# Fitting a Minibinder to a Beta-Propeller Surface

## The surface to cover

The surface at stake is a greasy patch ringed by charge, on a six-bladed beta-propeller from an unclassified Acidobacteriota bacterium. The binder is an 81-residue minibinder: two strands, then three helices.

Target sequence: MANDGLVYVCNREGSRIQIYDKMGNFKKNIEVPWTPVTPPKDGKLTQSGGSAVALDFSHDPNQRLIFLVNQNNAQVEIIDRQSGKILSSFGRPGSFPGQFNQAHGIAVDSKDNVYIAENRGRRVHKFRVVNP

Starting design: SAAVRRYRFDDGSVLVLTGAPNLEAIVREFLESRDVDDYDRRKFARLLRDYVRYLEENEPDDPEAREVVAEIRALLERLRQ

In silico complex, binder last:
Amino acid sequence: MANDGLVYVCNREGSRIQIYDKMGNFKKNIEVPWTPVTPPKDGKLTQSGGSAVALDFSHDPNQRLIFLVNQNNAQVEIIDRQSGKILSSFGRPGSFPGQFNQAHGIAVDSKDNVYIAENRGRRVHKFRVVNP
Amino acid sequence: SAAVRRYRFDDGSVLVLTGAPNLEAIVREFLESRDVDDYDRRKFARLLRDYVRYLEENEPDDPEAREVVAEIRALLERLRQ
């Protein structure tokens, strides 16, 4: 739940984030389009998990950004929370640092460090904000 | 290294990968830091609990997944201390 009381629900196979108020009234969708990608070569992927799998917010009081795991594209999408516009993304399929294989979880801390968990091995990726 | 594209925030800040994706190393950073923020620790602990739930729901009978779950639970206990 965001600080303004809006509840953001990932609809994994529905390719969207569904937004409700705290009373459960539907407000809007954020569509999360995706394109097929080549699976990692290890061949142990089970199901594609969807394009809207997990999310967290930037730490600022207004929570201006959503960080969304798009498992289908092996990316994290960065979304303007108010408009629902996808601003940017990072990641790609693979097993190297910063590449994802079935990313399924995300957390953003008080310093806007972003942690992404994937299902293979014991891999959690940490990204850090670096000021200019 | 070049695997991750930089993301620019409105203020010109960028998001960069901090190293190899190693869970044990990240937990060690939390345990060794003098600047441990309870909020940040709880956010990371929640990620790990969700990871356990994911494995238990999707791979309940896989011996390798059980070993991972046991290790994550041990790491969670270390984070509480």

The target's F67, I78, F90, V114, F127 and V129 form a nonpolar floor under the binder's strands. Its G105, I106, A107, Y115 and A117 lie under binder helix 2, while D56, D109, K111, R120 and R122 supply charge around them. Binder strand 2 also pairs, backbone to backbone, with the target strand running from K126 to V130.

Nothing here was measured: the structures, and every effect on binding, come from a model that predicts a complex and judges its interface. Whether any of these designs really binds is unknown.

## Helix 2 over Y115 and A117

Problem: K43 and Y51 both sit on binder helix 2, facing the target. What happens with K43→Y and Y51→W together?

Solution: The pair is predicted to bind far worse, so the starting design remains the best design so far. K43 had formed a salt bridge with the target's D56, and Y51 had packed on H104 and A117 while its side chain hydrogen-bonded to the backbone of E118. The model no longer places the binder reliably, so no new contacts can be read. Tyrosine cannot replace lysine's charge, which may matter, but the step does not separate the two substitutions.

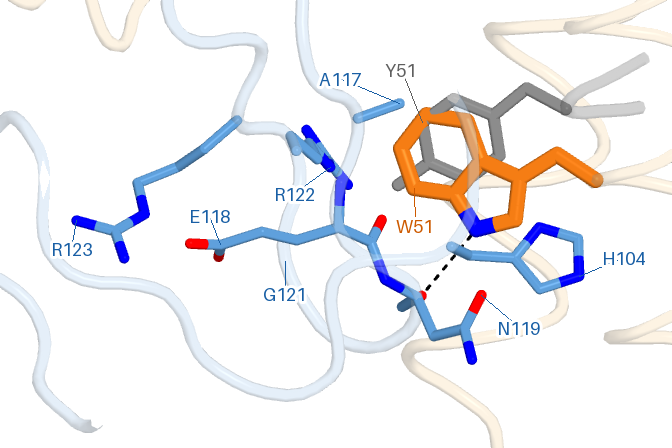
Close-up of Y51→W, with the old side chain gray, the new one orange and target residues including H104, A117 and E118 blue. These views use one predicted model apiece and draw its polar contacts as dashes; a bond that most other predictions lack is treated as absent in the text.

Problem: L47 lies one helical turn before Y51. How does the design respond to L47→Y, Y51→A and, in the N-terminal loop, A3→S?

Solution: It scores far below the best design so far, which stays unchanged. L47 had been buried against the target's G105, I106, A107, Y115 and A117; A3 had made only marginal contact. Again the predicted placement is unreliable. A bulkier, more polar tyrosine probably suits the L47 site poorly, and alanine gives up most of Y51's reach, but the blame cannot be divided.

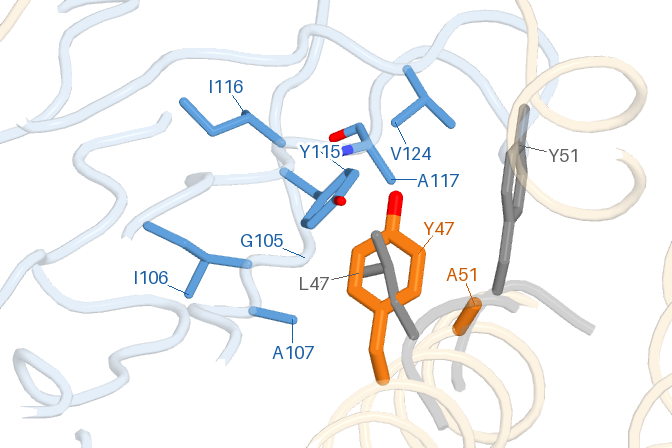
Close-up of L47→Y and Y51→A beside target residues including I106, Y115 and A117.

## Strand 2 on the nonpolar floor

Problem: L15 points from strand 2 into the target's nonpolar floor. Does L15→I work there, alongside G19→N at the strand's end and Y54→W on helix 2?

Solution: This is a poorer predicted binder, and it is not carried forward. I15 gives up V114 but gains F67 and I78, N19 pairs its backbone with K126, and W54 adds a hydrogen bond to H104. Meanwhile T18 loses its packing on K126 and F127, and P21 loses P97. Those losses near the turn may outweigh the gains, though no single substitution can be held responsible.

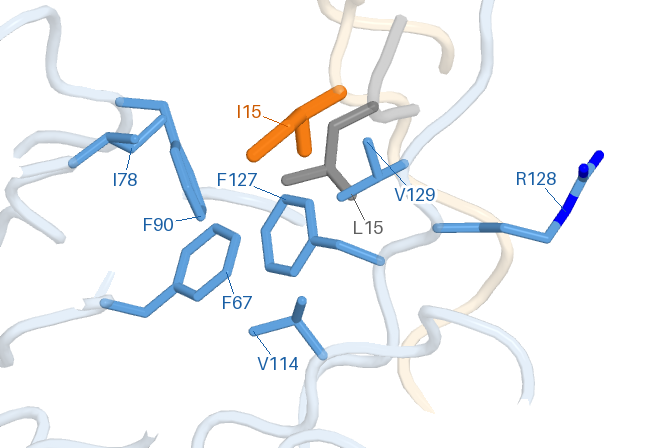
Close-up of L15→I near target residues including F67, I78, V114 and F127.

Problem: What if the same position turns polar, with L15→Q, joined by Y54→M on helix 2 and V68→N on helix 3?

Solution: The trio is predicted to impair binding, and the best design so far is kept. Q15 only grazes the target where L15 had packed on F90, V114, F127 and V129. The whole binder shifts, and T18 loses its backbone pairing with K126. M54 still covers H104 and N119, and N68 gains a hydrogen bond to the backbone of R120. A polar side chain on a nonpolar floor is a plausible cause, not an isolated one.

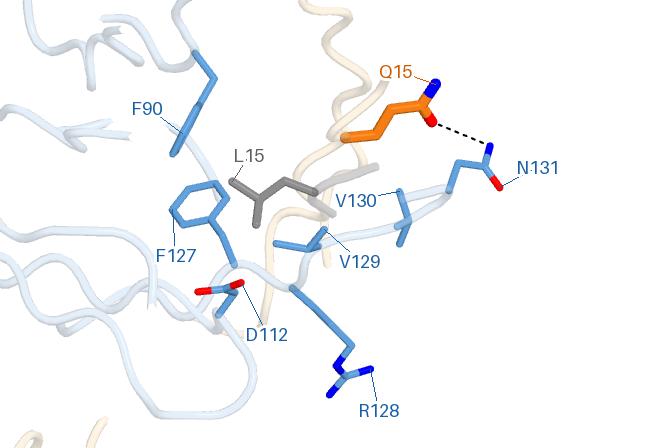
Close-up of L15→Q near target residues including F90, F127 and V129.

Problem: P21 sits in the loop after strand 2, F30 on helix 1 and K43 on helix 2. What do P21→V, F30→M and K43→L do together?

Solution: They score far below the best design so far and are dropped. P21 had packed on the target's P97, R123 and H125, F30 on Y115, and K43 had its salt bridge with D56. No dependable placement survives. Leucine, like tyrosine before it, cannot carry lysine's charge beside D56, but the other two substitutions remain possible culprits.

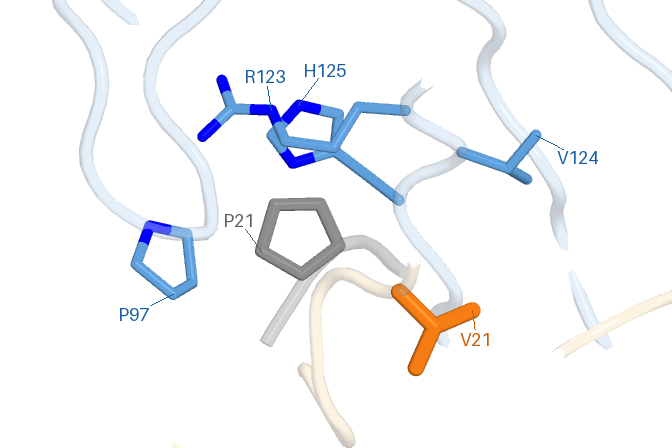
Close-up of P21→V near the target's P97, R123, V124 and H125.

Problem: Can the L15 site take an aromatic ring, with L15→F and its neighbor S13→A?

Solution: The result scores level with the best design so far, which is retained. F15 swaps F90 for F67 and I78 while keeping V114, F127 and V129. A13 loses the serine's hydrogen bond to N131, and Y7 lets go of I78 and S88. Phenylalanine is larger but still nonpolar, which probably explains why the floor accepts it.

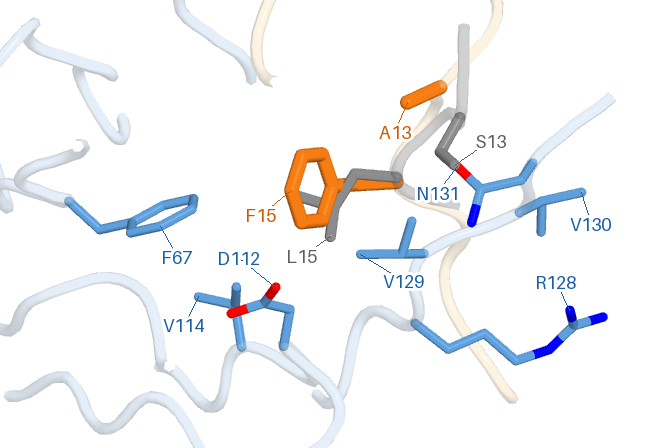
Close-up of L15→F and S13→A near target residues including F67, V114, V129 and N131.

## Helices 1 and 2 along the charged rim

Problem: L23 begins helix 1, while D40 and Y51 lie on helix 2. How do L23→W, D40→N and Y51→N fare?

Solution: Predicted binding is about equal, and the substitutions are not adopted. W23 reaches A117, G121 and V124. N40 loses the salt bridge with K111 but keeps its hydrogen bonds to S110, and it no longer sets a negative charge near D109. N51 trades contact with A117 and E118 for a hydrogen bond to H104. Gains and losses may simply cancel.

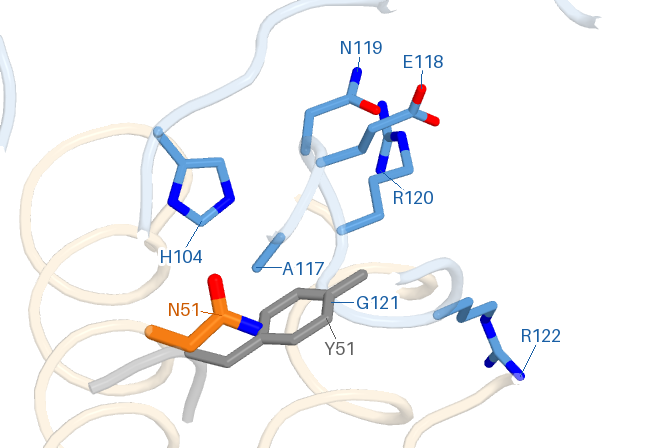
Close-up of Y51→N near target residues including H104, A117 and E118.

Problem: What follows from K43→F on helix 2, combined with A3→P and N22→D in loops?

Solution: This version is predicted to bind far worse, and the best design so far stands. The salt bridge between K43 and the target's D56 is the one substantial contact at stake, since A3 and N22 had made only slight ones. The placement is again unreliable. An uncharged ring beside an aspartate is a reasonable suspect, although the loop substitutions could also disturb the fold.

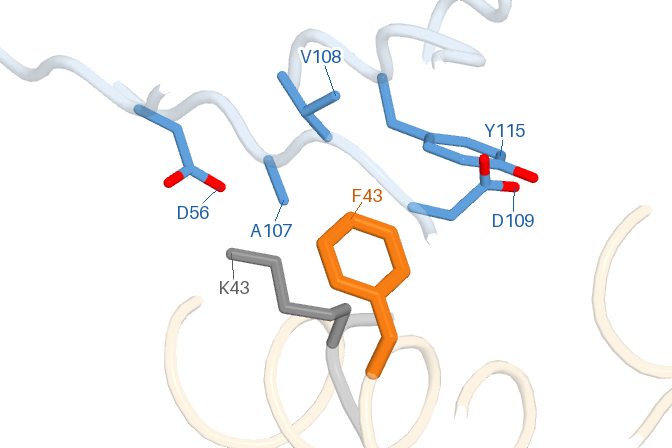
Close-up of K43→F near target residues including D56, D109 and Y115.

Problem: Does the L47 site accept a still larger ring, in L47→W, with E71→D on helix 3?

Solution: The pair is a far poorer predicted binder and goes no further. L47 had packed on G105, I106, A107, Y115 and A117; E71 had formed a salt bridge with R122. No trustworthy new contacts emerge. Since aspartate keeps the negative charge, tryptophan's bulk looks the likelier problem, but that is an inference.

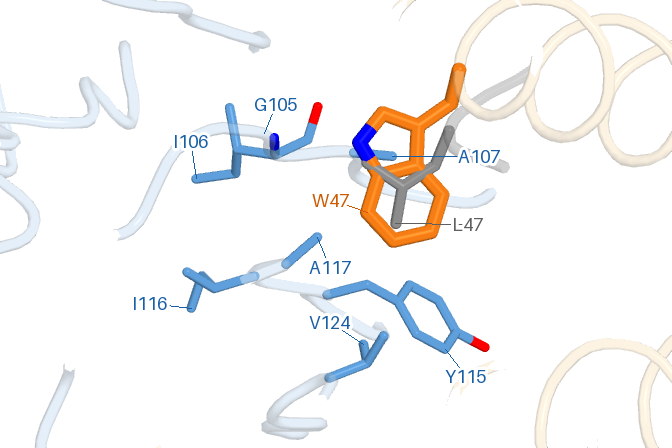
Close-up of L47→W near target residues including I106, A107 and Y115.

## The strand edge and the turn after it

Problem: V14 and V16 flank L15 on strand 2, pairing through their backbones with the target's V130 and R128. What do V14→A and V16→Q change?

Solution: The pair is predicted to improve binding and becomes the best design so far. Both backbone pairings persist. Q16 still packs on V130 and adds a side-chain hydrogen bond to R128, which a valine could not make. That polar contact may help, though A14's share is unknown.

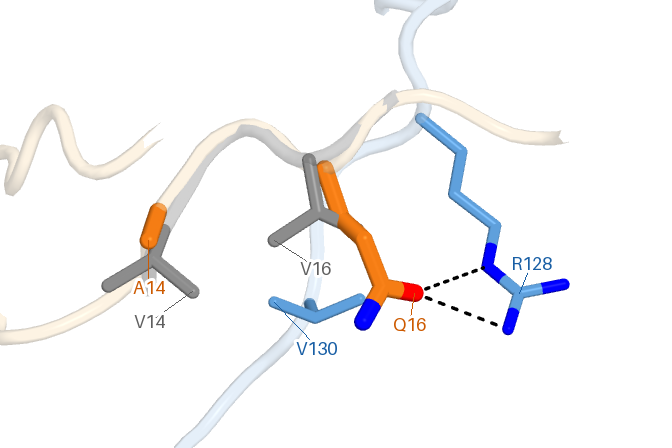
Close-up of V16→Q and V14→A near the target's R128 and V130.

Problem: With A14 and Q16 in place, what do P21→T in the loop and V68→T on helix 3 do?

Solution: The design scores about the same as its parent, so neither is kept. T21 loses the proline's packing on P97, R123 and H125 but pairs its backbone with V124, while A20 takes over P97 and H125. T68 touches R122 only lightly. The exchange at the turn looks roughly even.

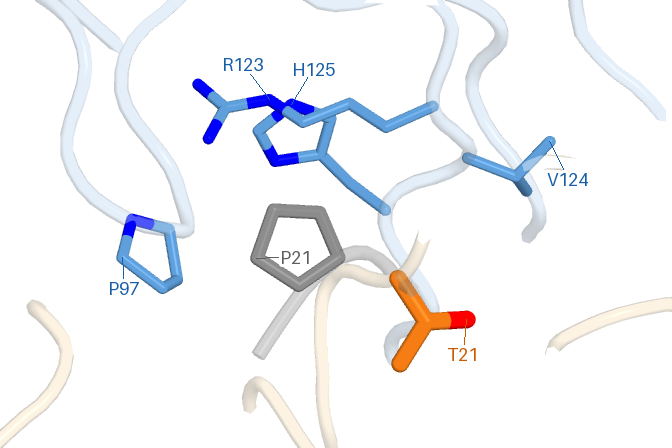
Close-up of P21→T near the target's P97, R123, V124 and H125.

Problem: How do R5→N and D37→E, in loops, combine with Y54→W on helix 2?

Solution: There is no clear change in predicted binding, and the parent is retained. E37 gains a hydrogen bond to S110, but W54 makes only light contact with R12 and H104 where Y54 had packed on H104 and N119. N5 finds no steady partner. Small gains and losses seem to balance.

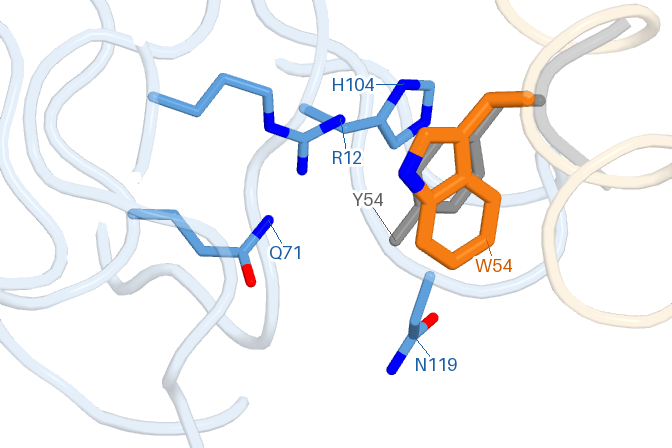
Close-up of Y54→W near the target's R12, Q71, H104 and N119.

## The helix 2 approach and the strand hairpin

Problem: What happens with S13→R on strand 2, V36→Y in the loop before helix 2, and Y51→W?

Solution: The trio is a better predicted binder and becomes the best design so far. Y36 packs on K111 and hydrogen-bonds to N113 and K126, where V36 had no steady contact. W51 covers H104, A117, E118, R122 and V124. R13 packs on V129 despite lying near the like-charged R64. Larger aromatic contacts may drive the gain, but the three are not separated.

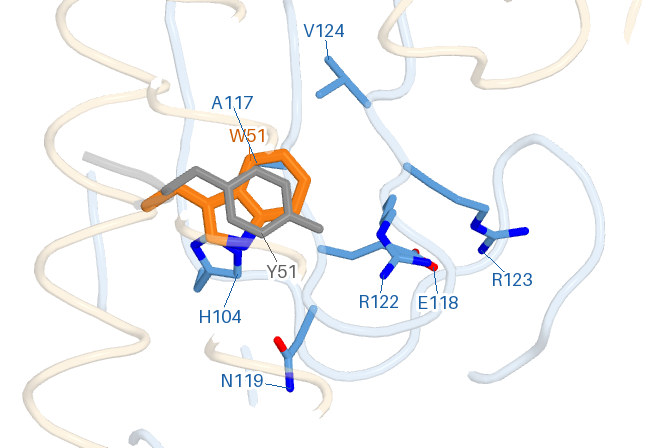
Close-up of Y51→W near target residues including H104, A117, E118 and V124.

Problem: Is the hydroxyl of Y36 needed? Consider Y36→F with A14→P on strand 2.

Solution: The pair scores below the best design so far and is set aside. F36 still packs on K111 but loses the hydrogen bonds to N113 and K126. P14 keeps its backbone pairing with V130 and even packs on V130 and P132. The lost hydroxyl is therefore the more visible cost, though proline in a strand could also do harm.

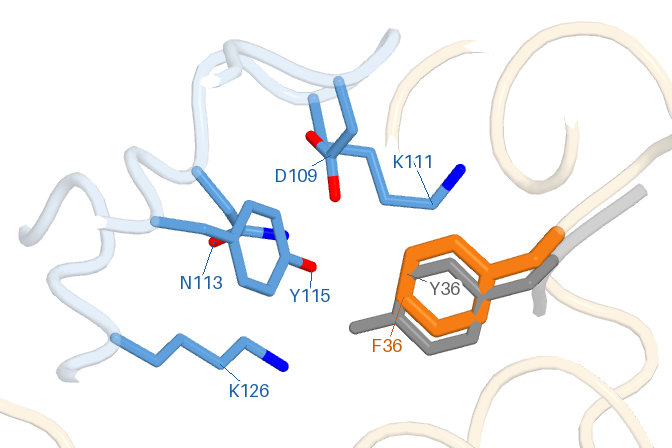
Close-up of Y36→F near target residues including K111, N113 and K126.

Problem: F9 lies on strand 1, G12 in the hairpin and F30 on helix 1. What do F9→L, G12→Y and F30→M bring?

Solution: They are predicted to bind better and become the best design so far. L9 keeps L65, F67 and I78 but loses V129; M30 still packs on Y115; Y12 lightly touches V130, N131 and P132. R6 now hydrogen-bonds to the backbone of N131. The contacts do not show which substitution matters most.

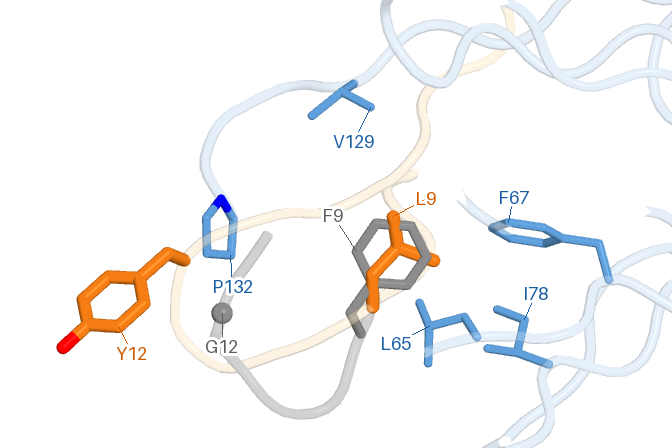
Close-up of F9→L and G12→Y near target residues including L65, F67 and P132.

Problem: What if the hairpin returns to glycine, Y12→G, with P21→T in the loop?

Solution: This step is predicted to impair binding and is not kept. T21 preserves the backbone pairing with V124, but G12 has no steady contact and R6 loses its hydrogen bond to N131. Because P21→T was about neutral in other company, the missing Y12 side chain is the likelier cause, without being proven.

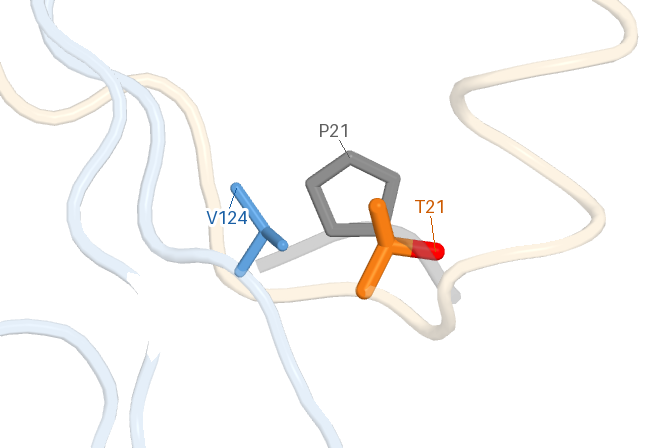
Close-up of P21→T near the target's V124.

Problem: How much depends on the acidic rim? Take E59→K in a loop and E71→Y on helix 3, with P21→A.

Solution: Predicted binding stays level, and the parent is retained. Salt bridges from E59 and D62 to R120, and from E71 and E67 to R122, all disappear. Y71 packs on R122 instead, and A21 keeps its pairing with V124. The contacts do not explain why so many lost salt bridges cost so little.

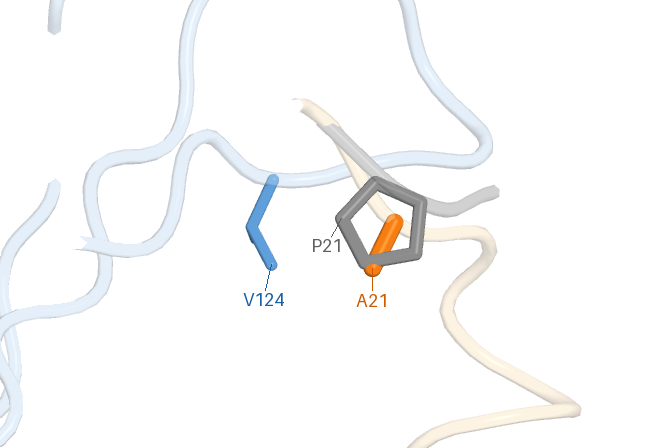
Close-up of P21→A near the target's V124.

## The complete interface

The overall best is the design carrying V14→A, V16→Q, S13→R, V36→Y, Y51→W, F9→L, G12→Y and F30→M, and it is predicted to bind far better than the start.

Final design: SAAVRRYRLDDYRALQLTGAPNLEAIVREMLESRDYDDYDRRKFARLLRDWVRYLEENEPDDPEAREVVAEIRALLERLRQ

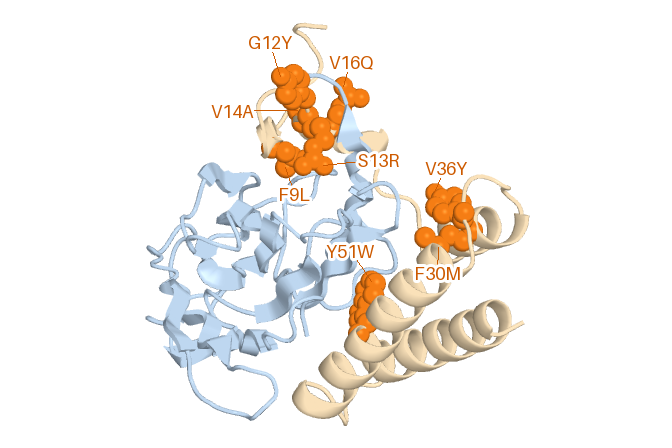
The whole final complex, target pale blue and binder pale orange, with side chains that differ from the start shown as orange spheres.

## What this target wants from a binder

The predictions favor a nonpolar side chain at position 15, over the target's F90, V114, F127 and V129. Leucine serves, phenylalanine comes out level in its one test, and glutamine and isoleucine appear only in poorer combinations. Around it, strand 2 should keep its backbone pairing with K126, R128 and V130, and a polar side chain at 16 can also reach R128.

On helix 2, position 47 appears to want leucine: tyrosine and tryptophan occur only in combinations that fare far worse. Position 43 favors lysine beside D56, as tyrosine, leucine and phenylalanine all share that fate, always in company. Position 51 is more forgiving. Tryptophan belongs to both a failed and an improved combination, and asparagine scores level, so its neighbors matter.

Tyrosine at 36, with its ring over K111 and its hydroxyl near N113 and K126, looks worth keeping, as does tyrosine at 12. Position 21 tolerates threonine and alanine, while valine is seen only in a failed combination. The acids facing R120 and R122 suit that basic rim, yet some seem dispensable. Above all, avoid polar groups on the nonpolar floor, extra bulk at 47 and loss of the positive charge at 43.